The target was a ferrochelatase from Bacillaceae, possibly a single domain of the enzyme that inserts iron into a porphyrin ring. The binder was an antibody Fv.

Target sequence: MERKKIGLLVMAYGTPYQEEDIIPYYTHIRHGKRPSDDMIADLKNRYNHIGGISPLAKITLAQAKKLEEALNSRQNKVEYVMYLGLKHISPFIEDAIEQMKRDQMEEAVTMIASAFPLFLRISCLQSCRENHHFSHH

Starting design: VH: QVQLVESGGGLVQPGRSLRLSCAASGFTFSEDDMHWVRQVPGKGLEWVSGIDDDGLLAVYADFVKGRFTIARDNAKNSLFLQMNSLRAEDTALYYCAKHSLLDGSPFGAIDVWGQGTTVTVSS VL: AIQMTQSPSSLSASVGDRVTITCRTSQTTSFNLNWYQQKPGKAPKLLIYDISNLHSGVPSRFSGSGYGTDFTLTISSLQPEDFATYFCQQDFDLLLAFGQGTKVEIK

Modelled complex:
Amino acid sequence: MERKKIGLLVMAYGTPYQEEDIIPYYTHIRHGKRPSDDMIADLKNRYNHIGGISPLAKITLAQAKKLEEALNSRQNKVEYVMYLGLKHISPFIEDAIEQMKRDQMEEAVTMIASAFPLFLRISCLQSCRENHHFSHH
Amino acid sequence: QVQLVESGGGLVQPGRSLRLSCAASGFTFSEDDMHWVRQVPGKGLEWVSGIDDDGLLAVYADFVKGRFTIARDNAKNSLFLQMNSLRAEDTALYYCAKHSLLDGSPFGAIDVWGQGTTVTVSS
Amino acid sequence: AIQMTQSPSSLSASVGDRVTITCRTSQTTSFNLNWYQQKPGKAPKLLIYDISNLHSGVPSRFSGSGYGTDFTLTISSLQPEDFATYFCQQDFDLLLAFGQGTKVEIK
């Protein structure tokens, strides 16, 4: 018997995955205003100080996958299917919600994640719900 | 001139609810993240909650534990905090705070604070 | 949990003294650090944003520096109007955290 599937929408602000992501990322933060070359260089330098760009994105994705695995391993009534939605970089929150619709997810649980080790969820796994027809229309 | 005006504070008994409002003017409200920050008299600043510019992402401090809900109405330039199941330790001055990008920074800062509205939770 | 610790918690200094306040964060993944000044009975006001940028109208005797987890606010020559409590603050995406504050008293 196949378990009922519930979307697990993990949301975050996002970070660049690689150096060429910096311009579209920073531009999105600035509401479409491209940053100056000096601003781009400054942000690149800040990432280099912490060991580069990709560790933050990897931490966020790893947290989301571990949560999916933990929820599915601790019960067998439902299957949680993780979707990652980011504010300022792909995969965008809007794209994740559309993919959940294409996958015919009727319910979703949402949470906020970040690169921080102890980031707390905002929504409850069992009592929260996400309506699919909301702000995307 | 940018202005934030809080309202809705008052004296309530534990377990009751209050709804705080913040009226914003003088800037493009829909472009900025907004926050609630509280302060017990003689104590430090304590972040309560934040909401992103389009209202899709809402985050809360750990002590909120599902009791508070932040919301914004960008058409009315308004920020709200619904506070339920109030406790004595929620007694504080509550500030509305505008978090904006400033020149040369990708991360922003709180550049404008309201005057605050006082919440007193007492039996 | 995100913790920000300011040192010292309070200090007394004379007009003209150089004052340094430190802020240490529990995480290295945020680059932004802001400083606020709050006088009794008033809302806080932004002093320094993004580690070292003076906000409009802030006297040049204030400066900020730091990287990683260690940040400082310096007042090069303390003035009587600098009697206040100072807070550091850091962003973590949409999350904010404040230091506990440093009260500066002038003798």

The site comprised helical residues such as Y26, I29, L43, R46 and I50, the strand residues M11 and I112, and loop residues including Y13, H31, K87 and F116. Target residues appear here without a prefix, whereas H: and L: mark the antibody's heavy and light chains, each numbered sequentially. All structures and all statements about binding came from computation, not from experiment.

The first candidate, L:T29→S, left predicted affinity about the same. Threonine in CDR-L1 had rested against L56 and F116, whereas serine only grazed I50 in a shifted pose. Those threonine contacts seemed dispensable, and the starting design remained the running best.

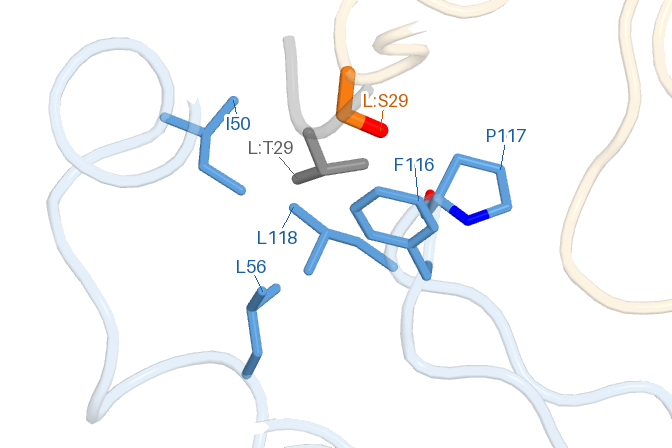
L:T29→S with I50, L56 and F116, showing the old side chain in gray, the new one in orange and target residues in blue. Throughout, dashed lines are the polar contacts of just the one model drawn; some don't hold up in repeat predictions, and the text doesn't count them.

H:F107→D/L:L95→F was predicted to bind far worse. The CDR-H3 phenylalanine had lightly touched L43 and R46, but the aspartate formed a salt bridge with K87 in a different pose. In CDR-L3, the new phenylalanine lost leucine's contact with F119. The new ion pair apparently could not make up for the rearrangement, although neither replacement could be blamed individually.

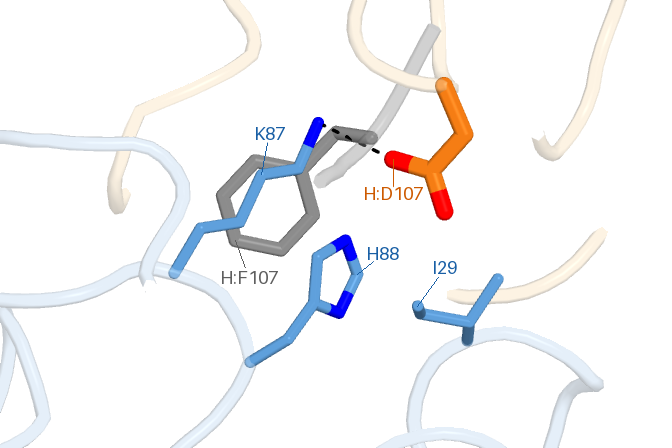
H:F107→D with I29, K87 and H88, the old binder laid onto the new pose.

With H:F107→Y alone, predicted binding was essentially unchanged. Tyrosine kept the aromatic ring and packed against R46, but this firmer contact brought no evident advantage, and the replacement was not retained.

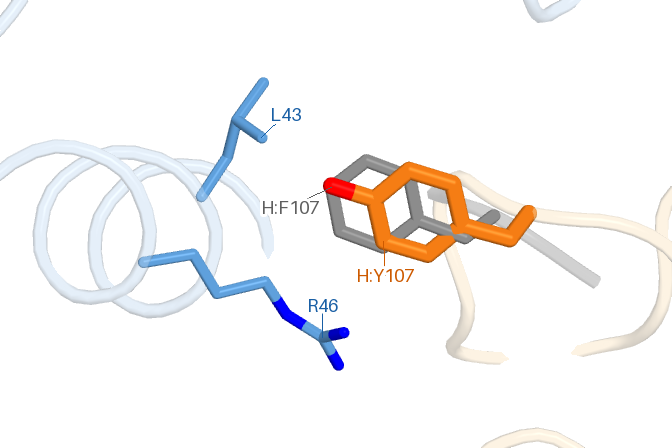
H:F107→Y with L43 and R46.

The pair H:F107→Y/L:L95→D also produced no appreciable predicted change. Tyrosine again lay against R46, while the aspartate gave up F119 and the pose shifted. Since tyrosine alone had been neutral, leucine's contact with F119 appeared to matter little.

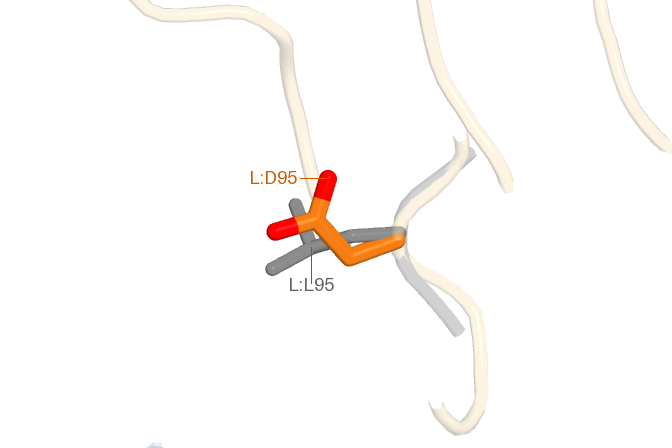
L:L95→D, with the old binder laid onto the new pose and no target residue close enough to draw.

For H:D54→Y/L:F92→W, the predicted loss was large. The CDR-H2 aspartate had paired with K87, despite lying near the like-charged E94, and the CDR-L3 phenylalanine had packed against F116. The candidate could not be placed reliably on the target, so its contacts were unknown. Removal of the charge, added bulk, or both might have been responsible.

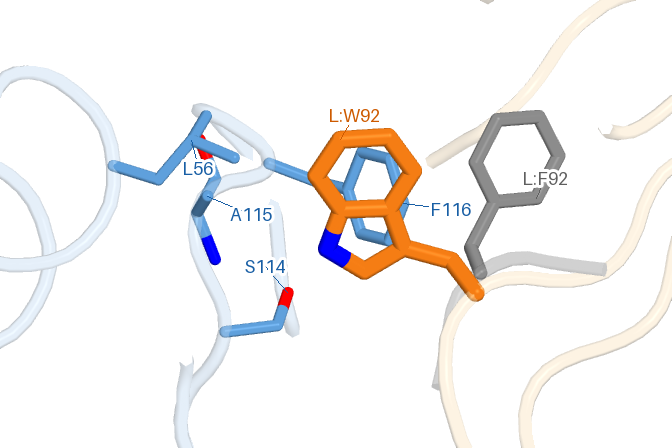
L:F92→W with L56, S114, A115 and F116, the variant laid onto the earlier design's pose.

H:A58→S made little difference to predicted affinity. Both small side chains merely brushed I112 from CDR-H2, suggesting a peripheral position. Nor did a new contact between H:P106 and R46 suffice to displace the starting design.

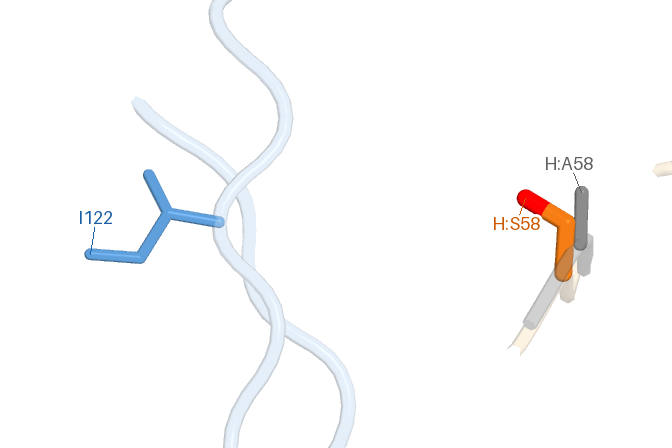
H:A58→S with I122.

H:E31→K was predicted to strengthen binding and became the running best. This CDR-H1 position made a backbone hydrogen bond to the target's H31 both before and after, while L:F92 lost its packing against F116. The contacts therefore did not explain the gain. Reversing a charge on an acid-rich antibody surface might have improved the overall electrostatics.

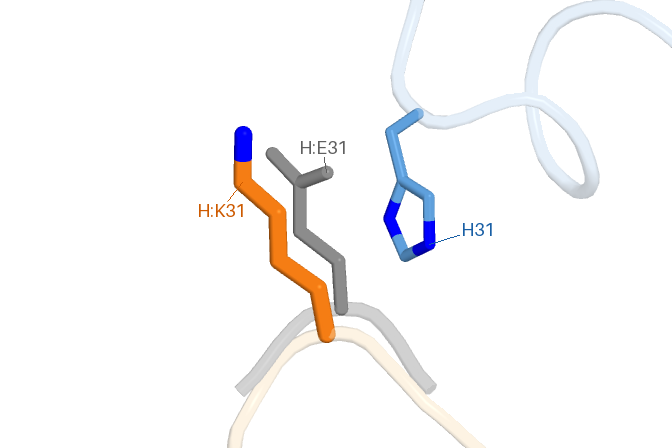
H:E31→K with the target's H31.

On this new background, H:F107→W lowered predicted affinity. Phenylalanine had packed against L43, and tryptophan reached R46 as well. Elsewhere, L:Q27 met L118 and L:F92 regained F116, so the additional contacts did not account for the loss. The position, which had earlier tolerated tyrosine, perhaps accommodated the larger indole less comfortably.

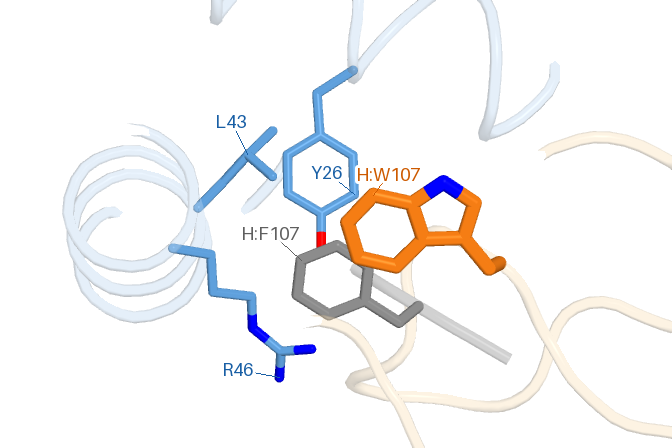
H:F107→W with Y26, L43 and R46.

H:L57→V was predicted to weaken binding. Leucine had extended from CDR-H2 to M11, Y13, K87 and I112, whereas the shorter valine retained only I112. A new backbone hydrogen bond from H:Y60 to R121 and packing of L:T29 and L:F92 against F116 did not compensate. Leucine's reach was probably needed to fill this largely nonpolar patch.

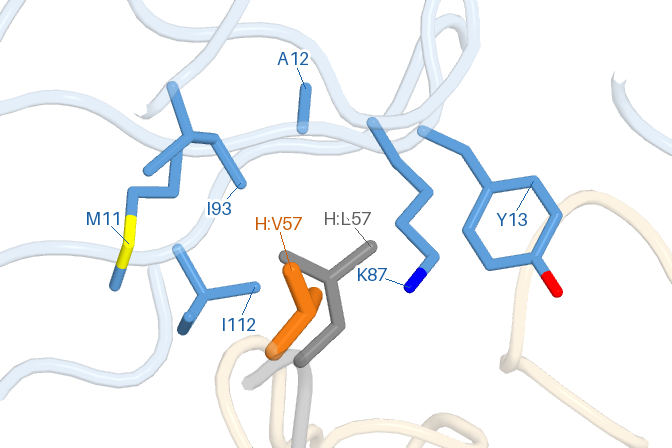
H:L57→V with M11, A12, Y13, K87, I93 and I112.

The candidate L:D50→Q/L:F92→M gave a predicted loss. The CDR-L2 aspartate had formed a salt bridge with R46 while sitting near D42, and neutral glutamine scarcely touched either. Methionine also failed to keep phenylalanine's contact with A115. Any relief of repulsion from D42 was presumably outweighed, but the effects of the replacements could not be separated.

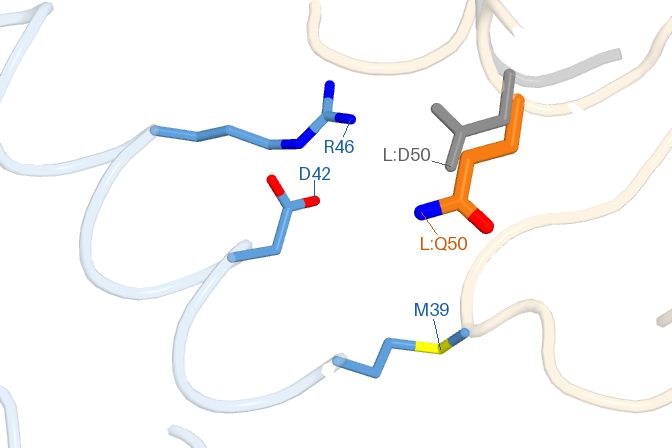
L:D50→Q with M39, D42 and R46.

With H:L101→F/L:F31→G, predicted affinity was lower. In CDR-H3, phenylalanine kept leucine's contact with I29 but not with R30. In CDR-L1, L:F31 had packed against R46, Y47 and I50 and made a backbone hydrogen bond to R46, whereas glycine barely reached R46. The pose shifted, bringing L:T29 and L:F92 against F116. Removal of the L:F31 ring was a plausible cause, though it was not tested alone.

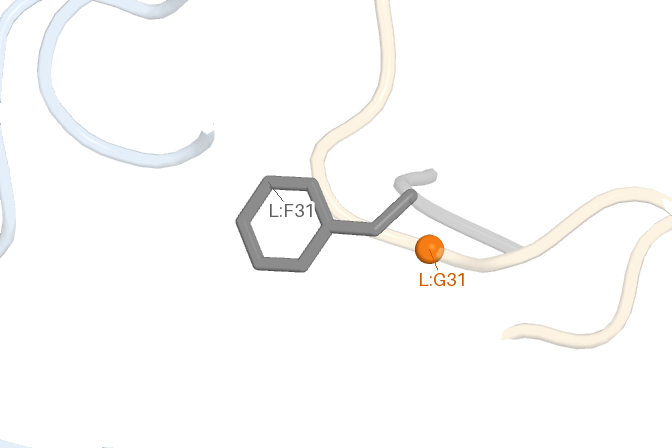
L:F31→G, with the old binder laid onto the new pose and no target residue close enough to draw.

H:L101→I/L:D93→Q was predicted to bind better and was carried forward as the running best. Isoleucine, like phenylalanine before it, held I29 and lost R30, so that contact appeared nonessential. In CDR-L3, glutamine preserved the packing against Y13 and added hydrogen bonds to Y25 and the G14 backbone. Its longer, neutral side chain can donate hydrogen bonds, unlike charged aspartate. This offered a likely explanation, although the gain belonged to the pair.

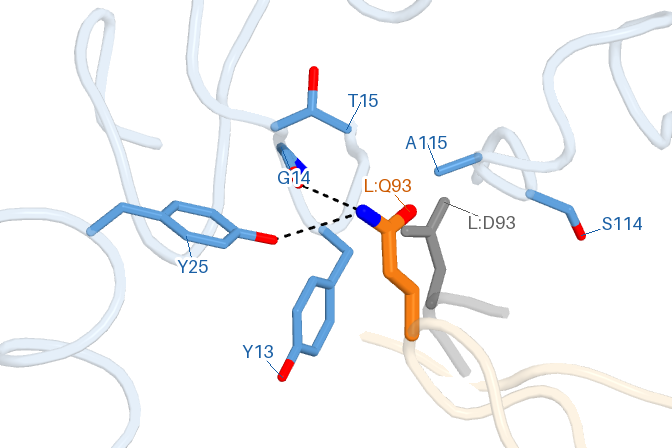
L:D93→Q with Y13, G14, T15, Y25, S114 and A115.

Against that design, H:L56→I/L:T29→I left predicted binding roughly level. The CDR-H2 residue exchanged I93 for M11, and the CDR-L1 residue exchanged glancing contacts with I50 and L56 for packing against F116. These seemed to be comparable nonpolar arrangements, and neither replacement was kept.

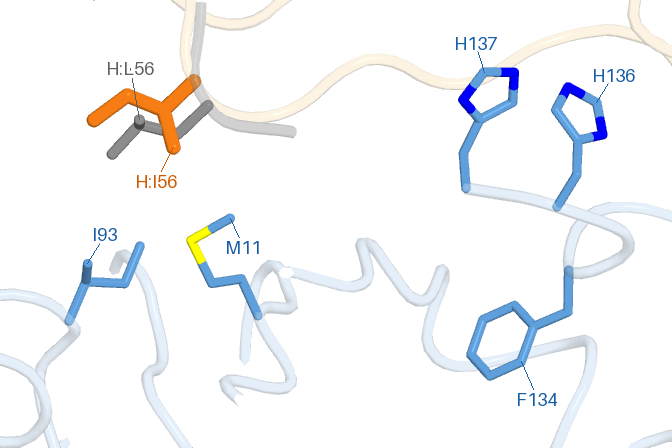
H:L56→I with M11, I93, F134, H136 and H137.

H:G104→D/L:S30→I yielded no clear change in predicted affinity. The CDR-H3 aspartate only skimmed M39, as glycine had. Serine in CDR-L1 had lacked a stable partner, whereas isoleucine packed against R46, Y47 and I50, and L:Y67 gained a hydrogen bond to H49. The contacts did not explain the absence of a gain, and the running best stood.

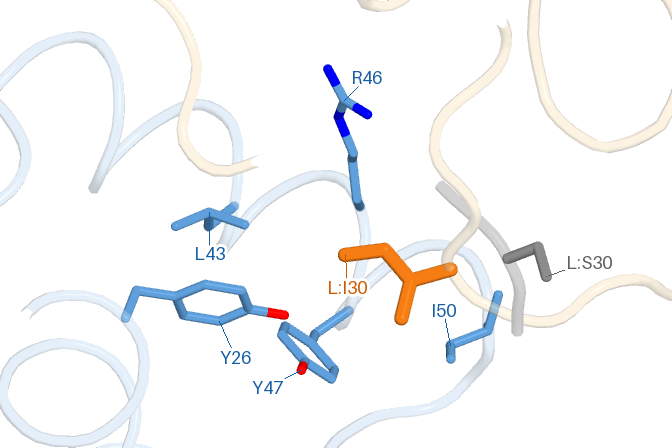
L:S30→I with Y26, L43, R46, Y47 and I50, the old binder laid onto the new pose.

The best design overall thus carried H:E31→K/H:L101→I/L:D93→Q. Its predicted affinity was far higher than that of the starting design, and its interface was modelled with confidence.

Final design: VH: QVQLVESGGGLVQPGRSLRLSCAASGFTFSKDDMHWVRQVPGKGLEWVSGIDDDGLLAVYADFVKGRFTIARDNAKNSLFLQMNSLRAEDTALYYCAKHSILDGSPFGAIDVWGQGTTVTVSS VL: AIQMTQSPSSLSASVGDRVTITCRTSQTTSFNLNWYQQKPGKAPKLLIYDISNLHSGVPSRFSGSGYGTDFTLTISSLQPEDFATYFCQQDFQLLLAFGQGTKVEIK

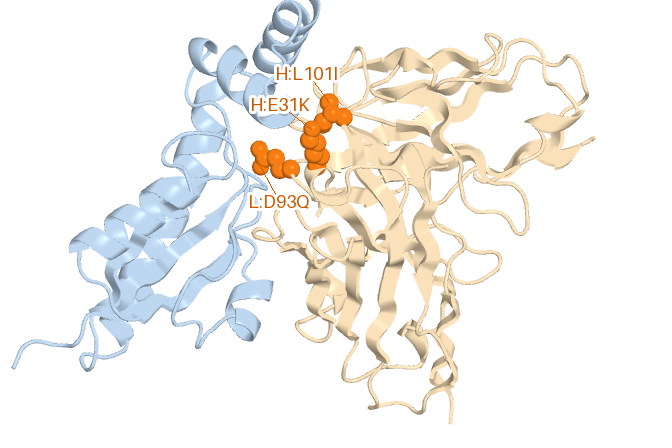
The whole final complex, with the target in pale blue, the binder in pale orange and side chains differing from the start as orange spheres.

Taken together, the predictions favored nonpolar side chains of suitable size: leucine at H:57 against M11, Y13 and I112, an aromatic ring at L:31 against R46, Y47 and I50, and phenylalanine or tyrosine at H:107 beside L43 and R46. H:P106 against Y26 and L43, and L:F92 near F116, added to this packing. The favored design also retained acids facing the target's basic residues, with H:D52, H:D53 and H:D54 at K87, H:D62 at R121 and L:D50 at R46, although none was tested alone. Predicted gains came from lysine at H:31 and from glutamine at L:93, bonded to G14 and Y25, together with isoleucine at H:101 against I29. The predictions disfavored shortening H:L57 or enlarging H:F107 to tryptophan and, less certainly because the replacements were paired, placing an acid at H:107, removing the ring at L:31 or L:92, enlarging L:F92, or neutralizing H:D54 or L:D50.